# Refining a minibinder against signal peptidase I

The target is signal peptidase I from Cyanophyceae, an enzyme that removes signal peptides from exported proteins.

Target sequence, possibly a single domain: MRLIHPKGQQVIRKSLWDTLWIAGPGICLWLALRWIAPINTVPSASMEPTIKAGSRVLVNRLYYRGEVNPERGDVVVFDSGFRMDREPVMFTKRVVAIPGDRVAIISGELLVNNRAIAEDYATVSNDDFAEVTIPEGHYFLMGDNRNNSYDSRFLGVISRSQIEGRVSRLLSFDKSFFASPNQSDG

Starting binder, 68 residues: MSFSRALYERLKEARKAGLDPEETPVRLFRDLRQEYKERGIESEDLEDFSDDPSDSDNFRKFLLLHMM

Co-folded model of the target and the binder:
């Protein structure tokens, strides 16, 4: 004669199991969205006026996966090659030139393929930059705050593999990210 | 002129001179910080930096806060 489990124990286990089955897919979806489309803080002023210092941006990490390539005008997040506390330091800059482009700056005026580019988003600069041809699989990135940006003018061209995602949306400004430097998350 | 702008100008001059792009930025950051300290020039851009960390770590922190 088989003993039947007490109904109370079976009801409790089924209720817990049902709760996990309902909540589990929602948790997994939420974690996937956080990974695919993270919200990044841009702490520096290098992309002003487009992205104010301390702003939060929505990054699409899957935008450039597969055969979609960065285009001129895209704002991207990339691995700078620098490390802090053994973690990569991620920069946010604008794609100014793509593979095959010739880029020069003459008295602050950007030239792409010998054509002056009107850059409504960028601050005025007096920089000069000798012409460079962008190699295949590489990009020339610049901050919109031209006199306060550490970008391809100093880093050189950025490989496709360093580009981690596209900034898709500027979110609301969050003053909590301007907390005291002694309390900054870095 | 802010420290960030002054550093940017020195980085431009070093690039024009063809100096090493990997070591020169950290050296210029260190040298300009020391120049500001010796001349008693205050800058808001430098308020959060200690003299104790390595110059490379301070440069990366500066980039994170002001130029990246």

The site consists mostly of loops. Target Phe82, Met84, Val89, Phe91, Tyr150 and Phe154 offer nonpolar surface, while Asp85 and Asp127 carry negative charge. The binder's first helix lies against target Asp127 and Phe154, and its third helix and tail reach target Pro43, Phe82 and the strand containing Phe91. Every structure and outcome described here is computed, not measured.

Each candidate mutates the working design, meaning the best design so far.

## 1. Y8T + F59A + K61V

Y8T + F59A + K61V is predicted to diminish binding sharply, so the starting binder remains the working design. Binder Tyr8 hydrogen-bonds to target Asp127, Arg153 and the Arg146 backbone, and binder Phe59 rests against target Tyr150. The candidate cannot be placed reliably on the target. Losing two aromatic rings is a plausible cause, though no mutation is tested alone.

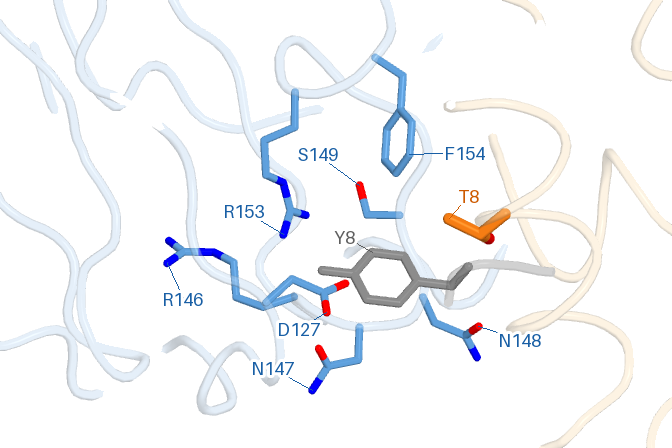
Y8T, with the old side chain in gray, the new one in orange, and target residues including Asp127, Arg153 and Phe154 in blue. In every panel, a dashed line is a polar contact in that particular model; the discussion ignores those that don't recur across predictions.

## 2. K12E + M67Q + M68S

K12E + M67Q + M68S is expected to hurt and is dropped. Binder Met67 lies against target Asn148 and Ser149, and binder Met68 covers target Val89 and Phe91. The new placement is uncertain, but the polar replacements probably give up hydrophobic contact, and binder Glu12 may repel target Asp127.

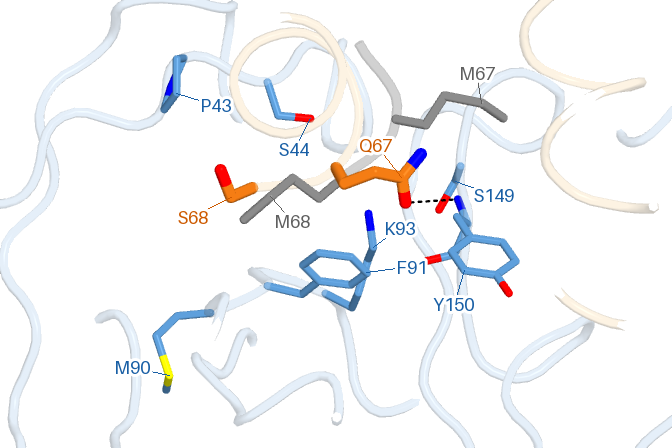
M67Q + M68S near target Pro43, Phe91, Lys93 and Tyr150.

## 3. Y8F + K12R + R60E

With Y8F + K12R + R60E, the binder is predicted to bind more tightly and becomes the working design. It shifts on the target. In helix 1, Phe8 gives up the tyrosine's hydrogen bonds and settles against target Tyr150 and Phe154, an aromatic surface suited to a nonpolar ring. Binder Arg12 hydrogen-bonds to the backbone of target Arg153, and binder Arg5 takes over from Arg15 in the salt bridge to target Asp127.

These gains apparently outweigh placing binder Glu60 near the like charge of target Asp85, but no single mutation can take the credit.

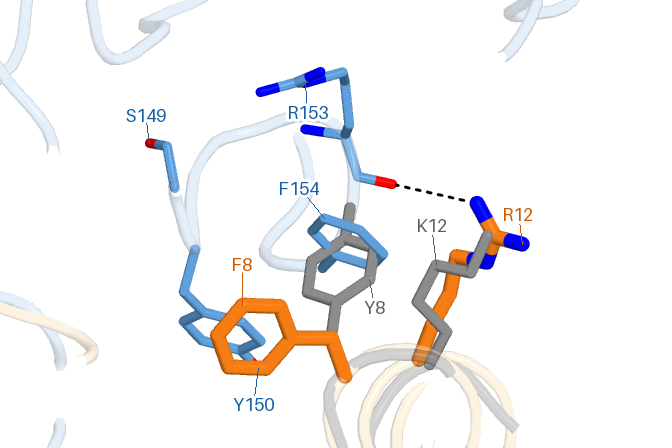
Y8F + K12R beside target Tyr150, Arg153 and Phe154, with the old binder overlaid on the new pose.

## 4. R5N + F8L

Weaker binding is predicted for R5N + F8L, which is set aside. Binder Asn5 is short and neutral, and the binder shifts so that its Arg15 again pairs with target Asp127. Binder Leu8 still reaches target Tyr150 and Phe154, but contacts elsewhere with target Phe82, Val89 and Pro43 are lost, which may explain the decline.

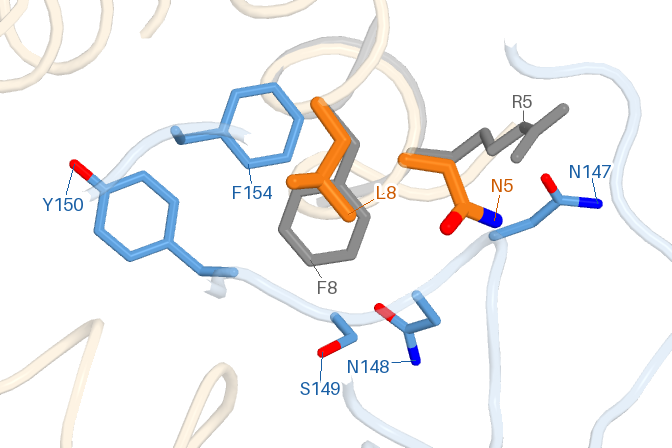
R5N + F8L near target Asn148, Tyr150 and Phe154, with the old binder overlaid on the new pose.

## 5. F8Y + E60R + L63Q

F8Y + E60R + L63Q leaves predicted binding about the same, and the working design stands. Binder Tyr8 keeps the aromatic contacts. In helix 3, Arg60 removes a like-charge pairing with target Asp85, while Gln63 loses the leucine's close fit against target Val89 and Phe91. A gain and a loss may cancel.

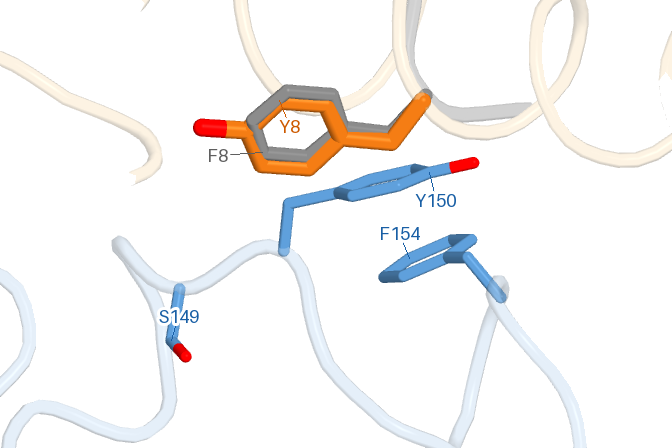
F8Y beside target Ser149, Tyr150 and Phe154.

## 6. F8L + L64N

The F8L + L64N candidate is predicted to bind more weakly and is not kept. Binder Leu8 retains target Tyr150 and Phe154 as neighbors, and binder Asn64 adds a backbone hydrogen bond to target Ser44, so the contacts do not explain the loss. Both Leu8 candidates fare worse, suggesting that a flat ring fits this surface better than a branched chain.

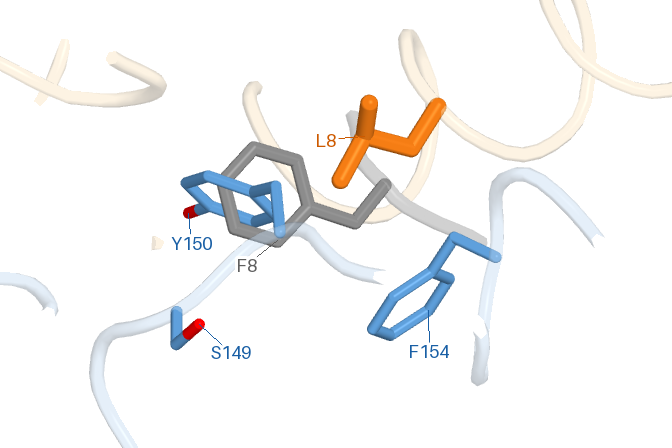
F8L beside target Ser149, Tyr150 and Phe154.

## 7. L11V + M67R

L11V + M67R is expected to hurt greatly and is discarded. In the working design, Leu11 touches target Tyr150, and Met67, at the end of helix 3, nestles among target Phe82, Phe91 and Tyr150. No dependable complex emerges for the candidate. Burying a charge among those rings is probably costly, and the shorter valine may add to the loss.

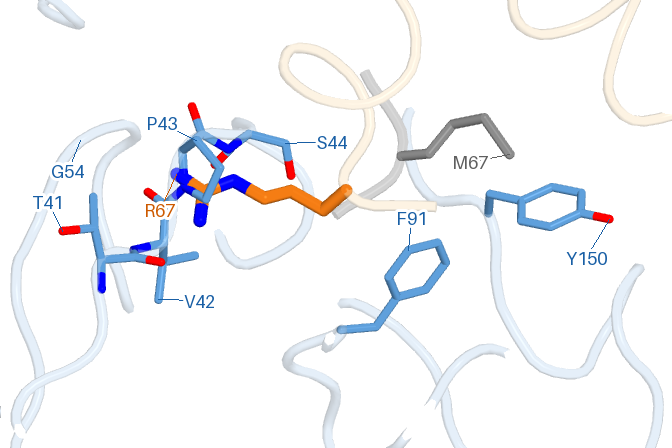
M67R overlaid on the earlier pose, near target Pro43, Phe91 and Tyr150.

## 8. R12F + M67K

A large drop in predicted binding rules out R12F + M67K. Binder Phe12 cannot make the arginine's hydrogen bond to the backbone of target Arg153, and binder Lys67 again brings charge to a position surrounded by target rings. The candidate's placement is unresolved, so either or both could be responsible.

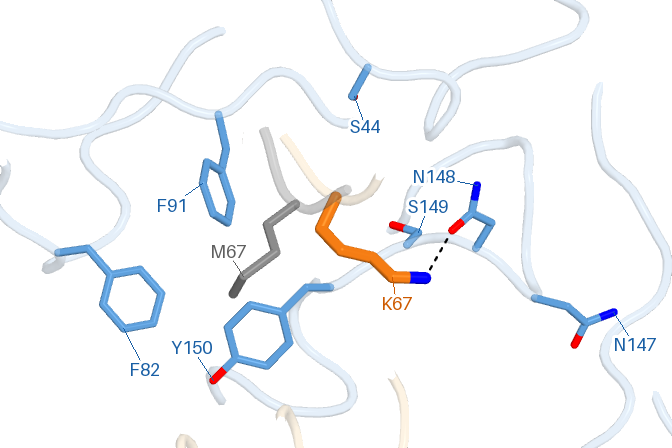
M67K near target Phe82, Phe91 and Tyr150.

## 9. F8Y + F59L

F8Y + F59L is predicted to diminish binding and is not carried forward. Binder Tyr8 still meets target Tyr150 and Phe154. In helix 3, Leu59 loses the phenylalanine's glancing contact with target Phe82, and Leu63 parts from target Val89. Phe59 may help position that helix, although an effect of the Tyr8 hydroxyl cannot be excluded.

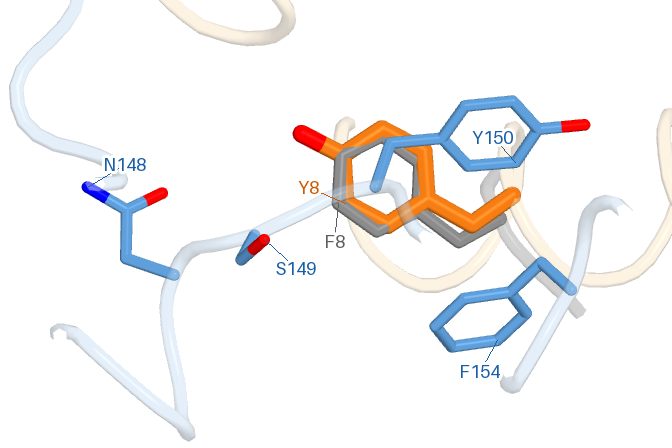
F8Y with target Asn148, Tyr150 and Phe154.

## 10. L63M + L64Q

L63M + L64Q is predicted to boost binding, and both mutations enter the working design. In helix 3, Met63 keeps the contacts with target Val89 and Phe91 and also reaches target Phe82 and Met84, as suits a longer, flexible nonpolar chain. Binder Gln64 stays against target Pro43 and gains a backbone-to-backbone hydrogen bond with target Ser44. Either mutation could supply the benefit.

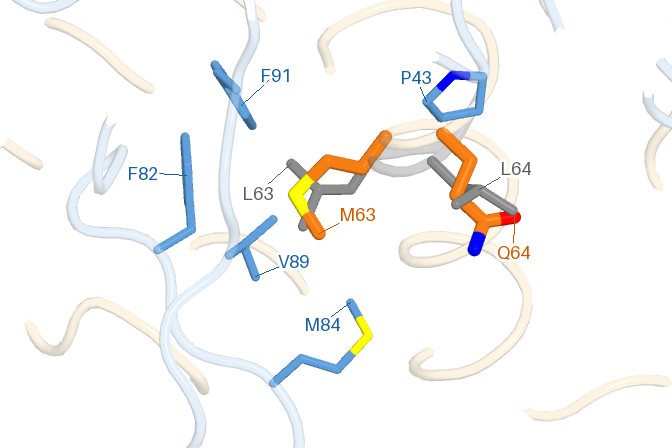
L63M + L64Q among target Pro43, Phe82, Met84, Val89 and Phe91.

## 11. F8Y + E9N + M63S

With F8Y + E9N + M63S, the binder is predicted to bind far more weakly, and the working design is unchanged. The model finds no convincing arrangement for the complex. Serine is too small and polar to cover the nonpolar patch under binder Met63, making it a likely contributor. However, Gln63 is tolerated in candidate 5, and the two helix 1 mutations may also matter.

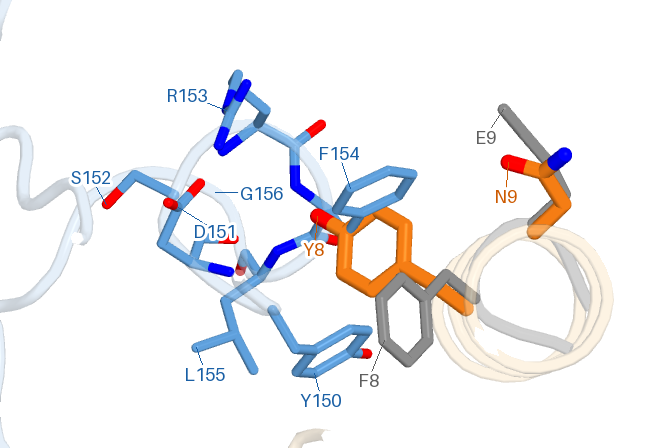
F8Y + E9N overlaid on the earlier pose, near target Tyr150, Arg153 and Phe154.

## 12. V26I + P53D

V26I + P53D is expected to help and joins the working design. Binder position 26 lies in helix 2 and position 53 in a loop. Neither makes lasting contact with the target before or after, so the contacts offer no explanation. An effect on the binder's own fold is possible.

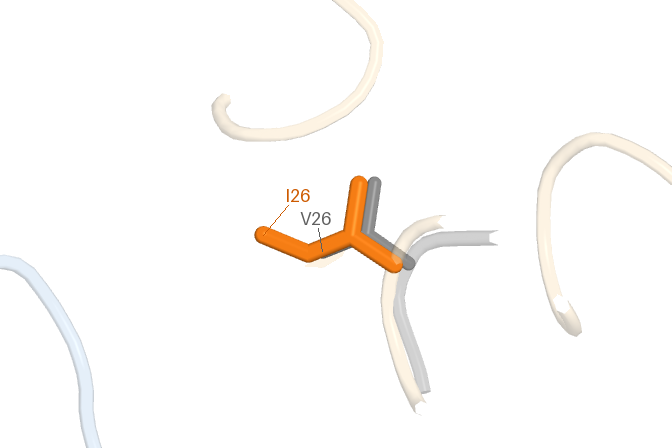
V26I, with no target residue close enough to be drawn.

## 13. F8H + E22Q

Predicted binding weakens with F8H + E22Q, so neither is retained. The more polar binder His8 leaves target Tyr150 and Phe154. In a binder loop, Glu22 hydrogen-bonds to the backbone of target Asp85 and Arg86, whereas Gln22 bonds to that of target Ser80. The binder shifts, and its Arg12 replaces Arg5 opposite target Asp127. The new contacts apparently do not repay those lost.

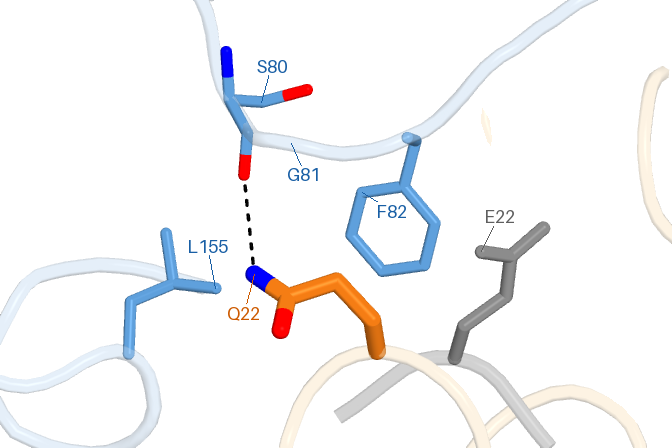
E22Q near target Ser80, Gly81 and Phe82, with the old binder overlaid on the new pose.

## 14. R5K + H66Y

R5K + H66Y is expected to make little difference and is not adopted. Binder Lys5 preserves the salt bridge to target Asp127, suggesting that either positive side chain serves. Binder position 66 only grazes target Ser44, Asn148 and Tyr150 with either ring.

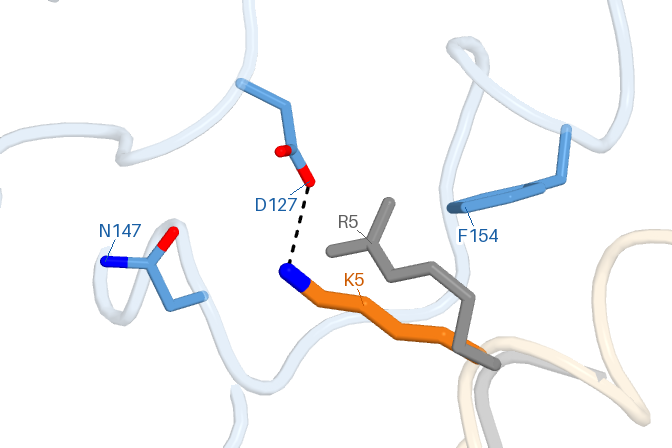
R5K beside target Asp127, Asn147 and Phe154.

## 15. T24S + E47K

Predicted binding is essentially unchanged by T24S + E47K, so the working design stays. Binder positions 24, in helix 2, and 47, in a loop, have no persistent target partner in either version, which fits the neutral result.

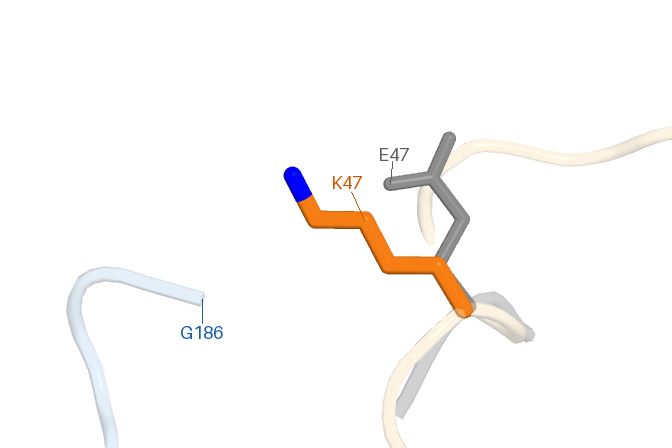
E47K with target Gly186.

## The final design and what the target favors

The best design is candidate 12, which carries Y8F + K12R + V26I + P53D + R60E + L63M + L64Q. It is predicted to bind far more tightly than the starting binder, with a confidently modelled interface.

Final sequence: MSFSRALFERLREARKAGLDPEETPIRLFRDLRQEYKERGIESEDLEDFSDDDSDSDNFEKFMQLHMM

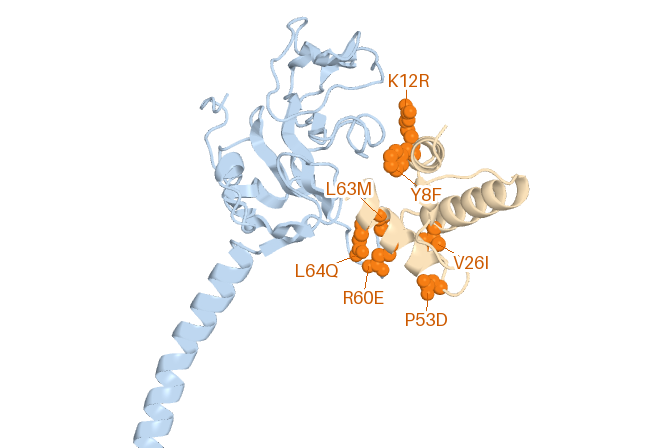
The final complex, with the target in pale blue, the binder in pale orange and side chains that differ from the start as orange spheres.

Because every candidate combines mutations, preferences at single positions are inferences. In helix 1, the predictions favor an aromatic ring, preferably Phe8, against target Tyr150 and Phe154, supported by nonpolar Leu11 and the long side chain of Arg12. At the binder's other end, they favor flexible hydrophobic side chains: Met63, Met67 and Met68 together cover target Phe82, Val89 and Phe91.

Around this core, they favor a positive charge at binder position 5 for target Asp127, and hydrogen bonds from binder Arg15, Glu22 and Gln64 to the target backbone. They disfavor candidates with leucine, histidine or threonine at binder position 8, serine at 63, a smaller residue in place of Phe59, or a polar or charged residue at 67.